Designing a minibinder against a bacterial pyridoxamine 5'-phosphate oxidase N-terminal domain-containing protein

Target sequence: MTLDPQVDHRLRTEQNLWLATVRPNGTPHLVAIWFVWVAEKIYLCTGGDSVKVRNLTQNPQVSLALEDGTRPIVIEGLARPIDHPPAAVVDEFQRKYAWNIAGDDTYTQVIEIEPKRIRA

Starting binder sequence: SRAAVERLARQLEGLEIIVPADAESPDDVDVPHASALRRATGLTASEIDAAALELARRRAGSGFVRIPAPDLFEELLRRGREKRARTGESQ

The predicted pose of the binder on its target:
Amino acid sequence: MTLDPQVDHRLRTEQNLWLATVRPNGTPHLVAIWFVWVAEKIYLCTGGDSVKVRNLTQNPQVSLALEDGTRPIVIEGLARPIDHPPAAVVDEFQRKYAWNIAGDDTYTQVIEIEPKRIRA
Amino acid sequence: SRAAVERLARQLEGLEIIVPADAESPDDVDVPHASALRRATGLTASEIDAAALELARRRAGSGFVRIPAPDLFEELLRRGREKRARTGESQ
Repeated sequence: MTLDPQVDHRLRTEQNLWLATVRPNGTPHLVAIWFVWVAEKIYLCTGGDSVKVRNLTQNPQVSLALEDGTRPIVIEGLARPIDHPPAAVVDEFQRKYAWNIAGDDTYTQVIEIEPKRIRA
Repeated sequence: SRAAVERLARQLEGLEIIVPADAESPDDVDVPHASALRRATGLTASEIDAAALELARRRAGSGFVRIPAPDLFEELLRRGREKRARTGESQ
């Protein structure tokens, strides 16, 4: 299925998404975070000891939504921590946010999210 | 340096972060650019997270607060200057 070019454009340009993860007790956790869209995957960069990383490590099922509920984009996917992001991911964080994630010694955990379903 | 500070300020134009003003844990506070912000301000990562949370709480007492990144950077620069003043640097 070919991704709508407008959906692709919004994923490349919009700054924040809401990330839903599942706590060990089954309750939801929801935060906003910066993200990049590279090679049809979502990437996040955040703290390795954060609630969101602990949650997705135990249950990789995540839901994502862009901010504008009147023009919704919702992604359901599987998340995993990765140690070595592709160079294209580092480049995209630099392009989109002027942020060199390879040089950041505080937010050291990259999360790769493979979309299973995109609803727009 | 002043040039590095000015460059970072320009790079942040148009960017926004969303901060949970009612966060129970610092784990829920994400301030991207942490290394660059630490270098530019002299603040620790913990001090930066606390500043973001405090700024969010001033703007709204609870909930998620949208903060322009330049506004946060200005606040961090102010706190860096105050920290240096408390540690005995000249006025």

All structures and binding outcomes here come from computation, not experiment.

1. The first variant is E16A+P32N. The binder's E16, in strand 1, makes backbone hydrogen bonds to target Q15, N16 and W34, and its loop residue P32 rests against target W34 and W99. The predicted call: worse. A16 loses the bond to N16, while N32 still touches both tryptophans. A polar amide may suit these rings less well than proline, but the two changes cannot be separated. The starting design remains the parent sequence, which only an improved variant replaces.

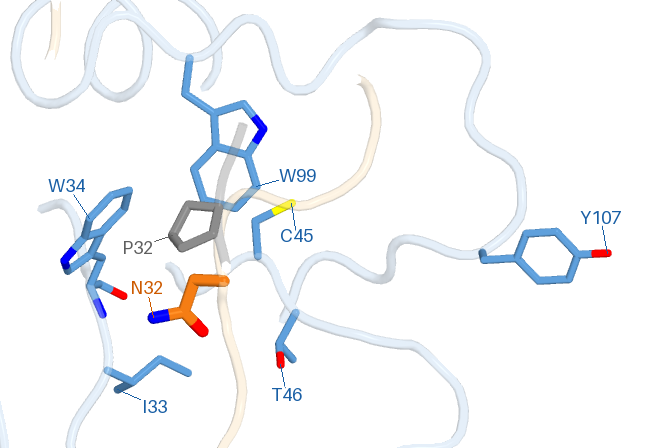
P32N among target I33, W34, C45, T46, W99 and Y107, with the old side chain gray, the new one orange and target residues blue. Here and below, any dashes link polar atoms that lie close in one sampled model; the text counts only contacts that most of the models share.

2. E16K+R38L alters the same strand position along with binder R38 in helix 2, which forms a salt bridge with target D105. When the pair enters the parent sequence, predicted binding is greatly weakened. The binder can no longer be placed reliably, so its new contacts are unknown. Leucine cannot keep the salt bridge, though K16 could also be responsible.

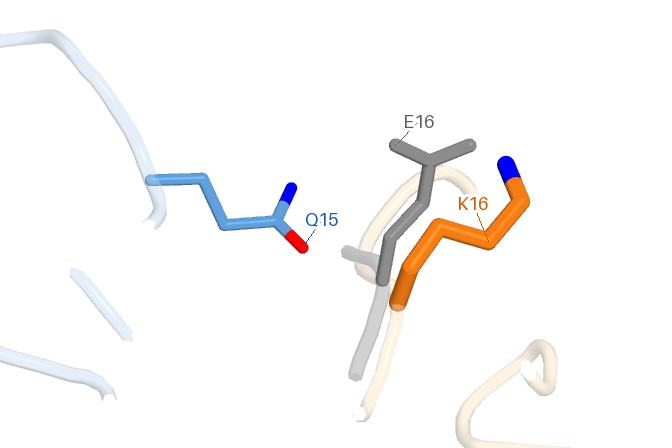
E16K beside target Q15.

3. G14Q adds a side chain to a binder loop glycine whose backbone hydrogen-bonds to target Q15. The computed binding call is a loss. Q14 only grazes Q15, and nearby binder E16 and I17 lose contacts with target N16 and W34, respectively. Glycine may permit a backbone shape that seats the following strand.

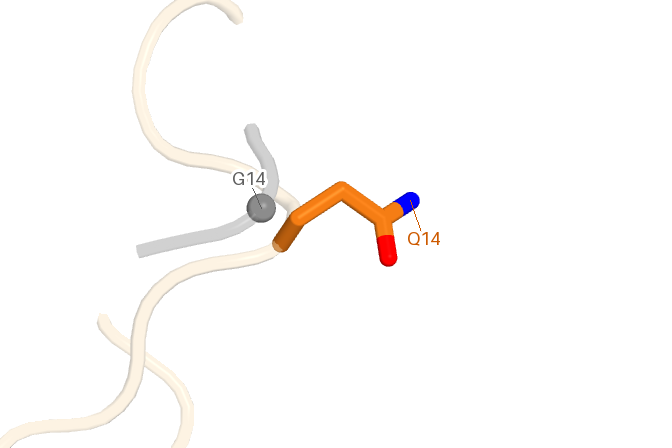
G14Q, with no target residue near enough to be drawn.

4. R66Y replaces the arginine in binder strand 2 that forms a salt bridge with target E67. The short version: binding is expected to be worse. Y66 lies against E67 and hydrogen-bonds to it, which suggests that a neutral partner does not make up for the lost charge pair.

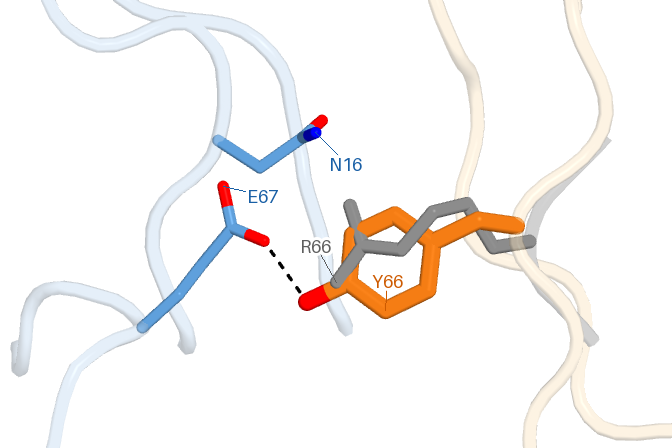
R66Y near target N16 and E67.

5. R66A cuts that same partner of target E67 back to a methyl group. As a result, predicted affinity is lost. A66 has no lasting contact with the target, and binder E16 loses its backbone bond to target N16. Both a large and a small neutral residue fall short, pointing to the value of positive charge here.

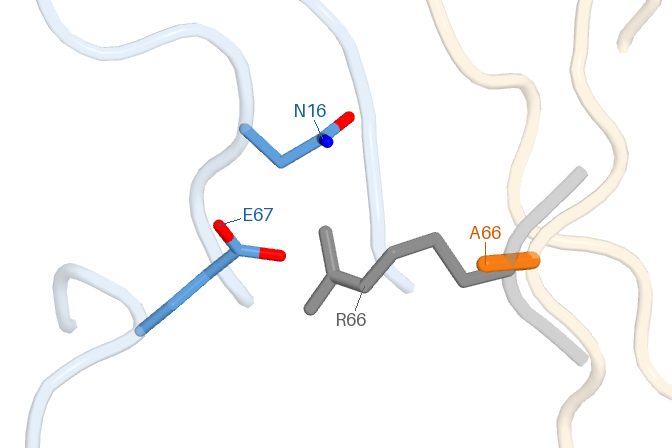
R66A with target N16 and E67.

6. D49N turns an acid into an amide in binder helix 3, where D49 only brushes target Y107. From what the model says, this likely enhances binding. N49 now hydrogen-bonds to Y107. Asparagine is similar in size but can donate as well as accept hydrogen bonds, and it probably costs less to shield from water. D49N joins the parent sequence.

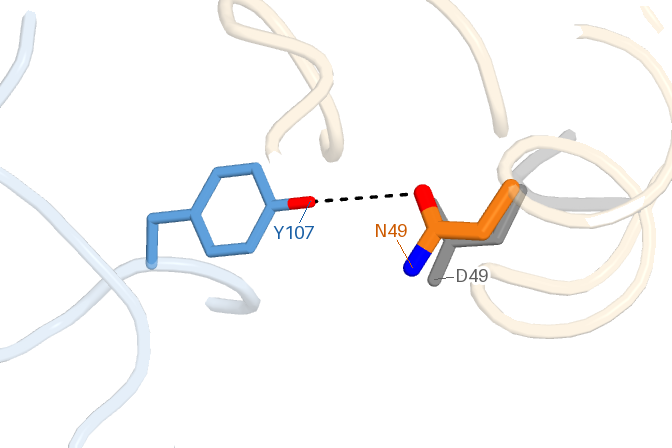
D49N next to target Y107.

7. P32L+A34S changes the binder proline lying against target W34 and W99, together with A34 in helix 2, which touches target T106 and Y107 and bonds through its backbone to target D104. The predicted call: far worse. No dependable bound arrangement emerges. Losing proline's rigidity might unsettle the loop, but the serine's share is unknown.

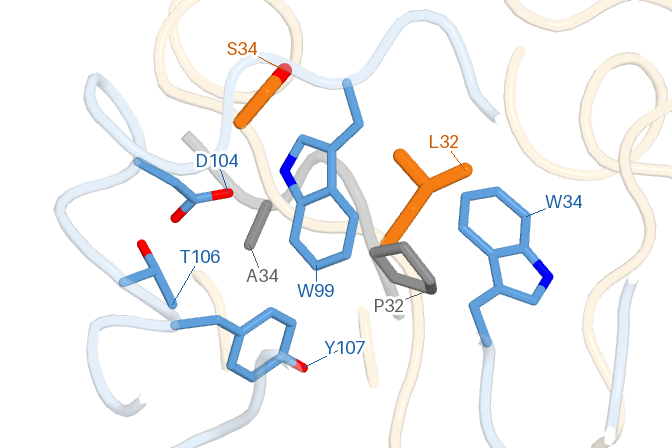
P32L+A34S laid onto the parent's pose, with target W34, W99, D104, T106 and Y107.

8. F64L removes an aromatic ring from binder strand 2, where it sits against target W18. With this change in the parent sequence, modelled binding is sharply weakened. L64 still reaches W18, although binder E16 loses its backbone bond to target N16. A flat ring probably fits the tryptophan better than a branched chain does: keeping a contact need not preserve its quality.

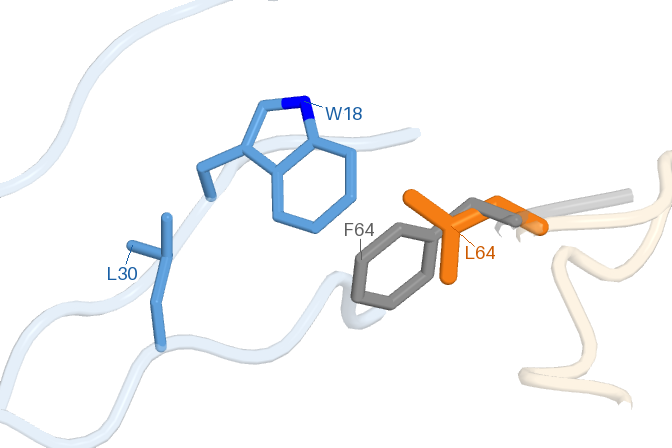
F64L beside target W18 and L30.

9. I18M alters a residue in binder strand 1 that nestles against target N16, W18 and A32. The computed binding call is a large loss. M18 touches the same residues, but the backbone bond from binder E16 to target N16 disappears. Isoleucine branches close to the backbone and favors strands, so it may hold this segment in place better than flexible methionine.

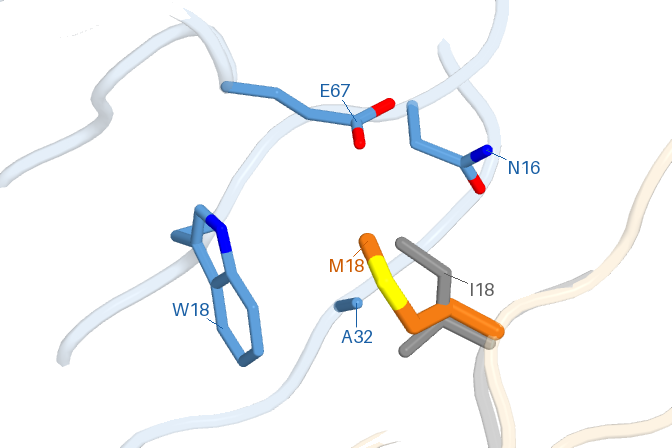
I18M among target N16, W18, A32 and E67.

10. Q11V falls in binder helix 1, where glutamine leans on target A98. In short, much worse binding is predicted. V11 keeps that contact, but backbone bonds from binder E16 to target N16 and from binder A34 to target D104 are lost. Valine's poor fit to helices may shift the binder, as the local contact does not explain the drop.

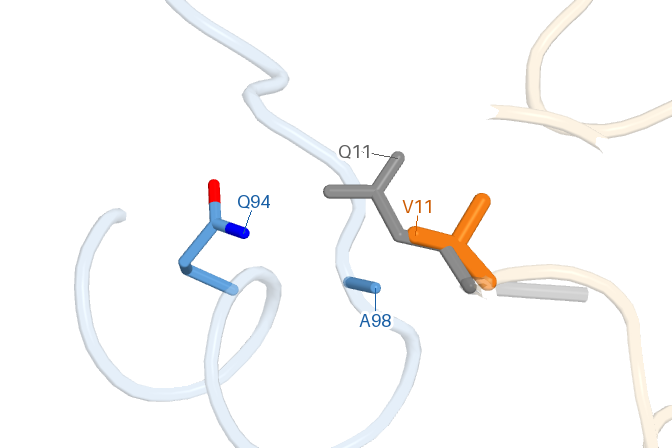
Q11V near target Q94 and A98.

11. I17T+A34S introduces hydroxyl groups at binder I17, a strand 1 residue touching target W34, and at A34, which meets target D104, T106 and Y107. As a result, much of the predicted affinity is lost. T17 no longer holds W34, while S34 gains a hydrogen bond to T106 and loses the backbone bond to D104. Reduced hydrophobic cover on W34 is a plausible cause, but A34S appears in both this variant and variant 7 and may contribute.

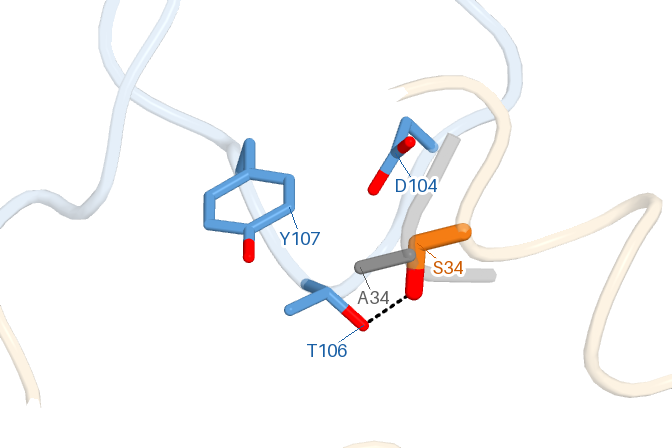
A34S with target D104, T106 and Y107.

12. S35E replaces a serine in binder helix 2 that hydrogen-bonds to target D104 and D105, including the backbone of D105. According to the model, this likely diminishes binding. E35 loses those bonds and brings its negative charge close to D105. Repulsion and extra length both seem ill suited to this acidic target loop.

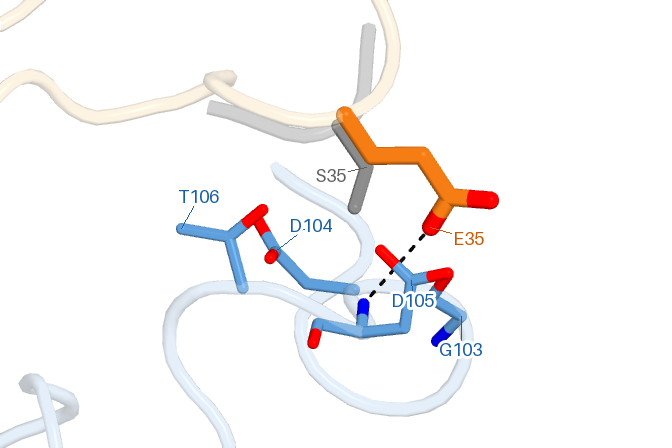
S35E beside target G103, D104, D105 and T106.

13. D28E+D30E lengthens two acids in a binder loop. D28 only skims target H29 and V51, whereas D30 hydrogen-bonds to target T46 and forms a salt bridge with target K52. The predicted call: better. E30 keeps both interactions, adds a hydrogen bond to the backbone of target G47 and settles against target T46 and Y107. E28 makes no persistent contact. The longer reach of E30 is the likelier explanation, although neither change is tested alone. Both pass into the parent sequence.

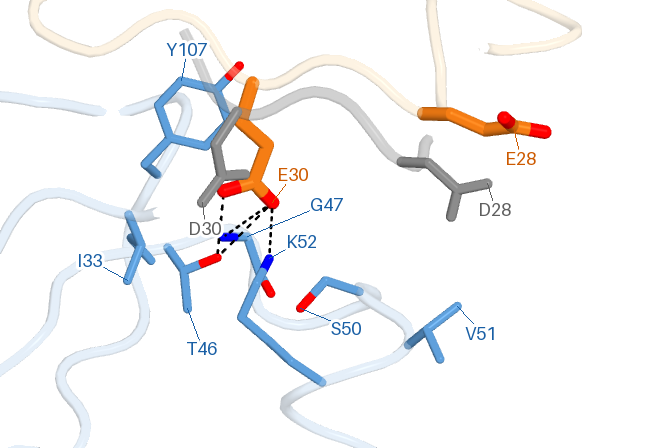
D28E+D30E with target I33, T46, G47, S50, V51, K52 and Y107.

14. A45N+R66N changes binder A45 in helix 3, which scarcely reaches target T106, and R66, the charged partner of target E67. When these enter the parent sequence, predicted binding is greatly weakened. N45 gains packing and a hydrogen bond with T106, but N66 lets go of the target, and binder G14 loses its bond to target Q15. The missing salt bridge fits variants 4 and 5, though N45 may add to the cost.

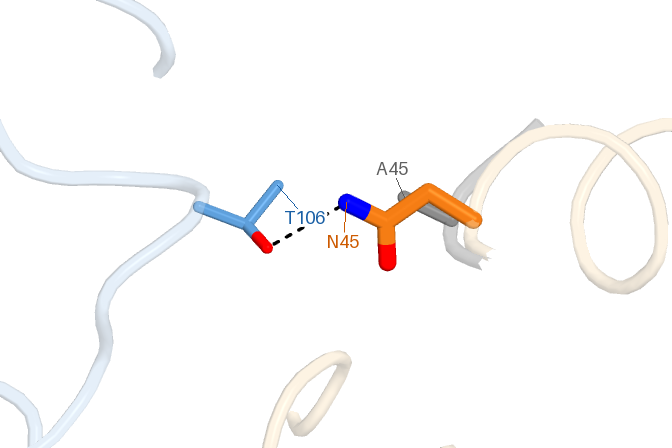
A45N next to target T106.

15. H33Y enlarges a binder loop residue that lies against target W34, A98 and W99 and hydrogen-bonds to the backbone of target Y97 and A98. The computed binding call is a large loss. The complex is too uncertain for new contacts to be read. One possibility is that tyrosine's long, rigid side chain does not fit beside the tryptophans.

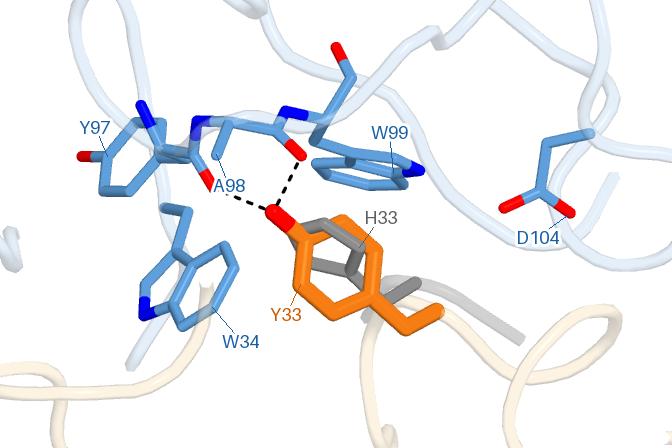
H33Y among target W34, Y97, A98, W99 and D104.

16. L15H+F64L changes binder L15, a loop residue against target W34 and Y97, and again removes the ring facing target W18. The short version: far worse binding is expected. Both new residues keep the old partners, while binder E30 and H33 lose bonds to the backbone of target G47 and A98, respectively. F64L was very costly alone and could account for this result, leaving the effect of L15H unresolved.

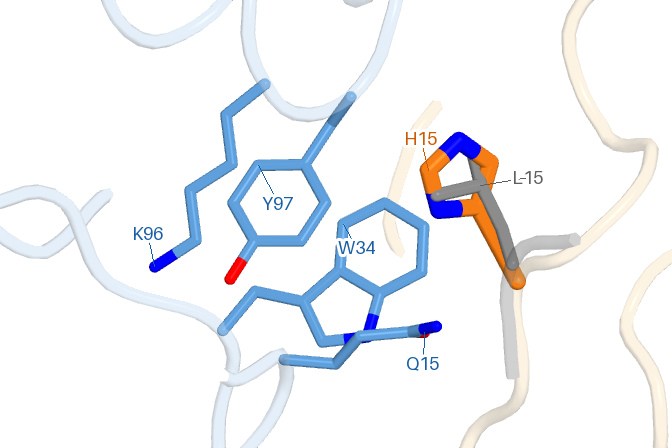
L15H near target Q15, W34, K96 and Y97.

17. H33L+A69L replaces the binder histidine beside target W34, A98 and W99, along with A69 in helix 4, which has no stable target contact. As a result, predicted affinity is gained. L33 gives up the hydrogen bonds to the target backbone but stays against W34 and W99, and L69 now reaches W34 too. Fuller hydrophobic cover of W34 probably helps, and leucine may fit at position 33 where tyrosine does not, but neither change can be credited alone. Both are kept.

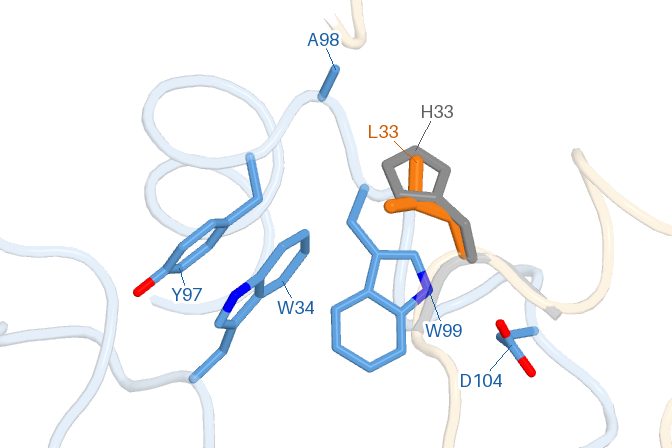
H33L among target W34, Y97, A98, W99 and D104.

The best design overall is variant 17, which carries D28E+D30E+H33L+D49N+A69L. It is predicted to bind far better than the starting design, and its interface is modelled with confidence.

Final binder sequence: SRAAVERLARQLEGLEIIVPADAESPDEVEVPLASALRRATGLTASEINAAALELARRRAGSGFVRIPLPDLFEELLRRGREKRARTGESQ

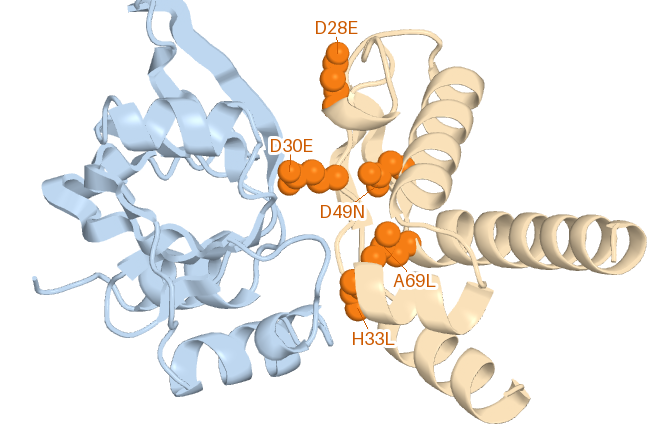
The whole final complex, with the target pale blue, the binder pale orange and side chains that differ from the start as orange spheres.

The predictions favor a binder that covers the target's tryptophans with well-fitted hydrophobic side chains. Binder L15, I17, P32, L33 and L69 surround target W34, with P32 and L33 also meeting target W99. At target W18, shape appears to matter as well: phenylalanine is preferred to leucine at binder position 64, and isoleucine to methionine at 18. Binder G14 and E16 supply backbone hydrogen bonds alongside, and glutamine is favored over valine at position 11.

Around this core, the predictions favor matched polar partners on the binder: glutamate at 30 for target T46, G47 and K52, arginine at 66 for target E67, and a neutral amide at 49 for target Y107. The target's acidic D104 and D105 are met by the binder's small A34 and S35 and its positive R38, although only S35 is tested alone. The changes to avoid are an acid at binder position 35, a neutral residue at 66, tyrosine at 33 and glutamine in place of G14. Replacements at binder positions 15, 16, 17, 32, 34, 38 and 45 also call for caution, though they are predicted to fare poorly only as members of pairs, none having been tried singly.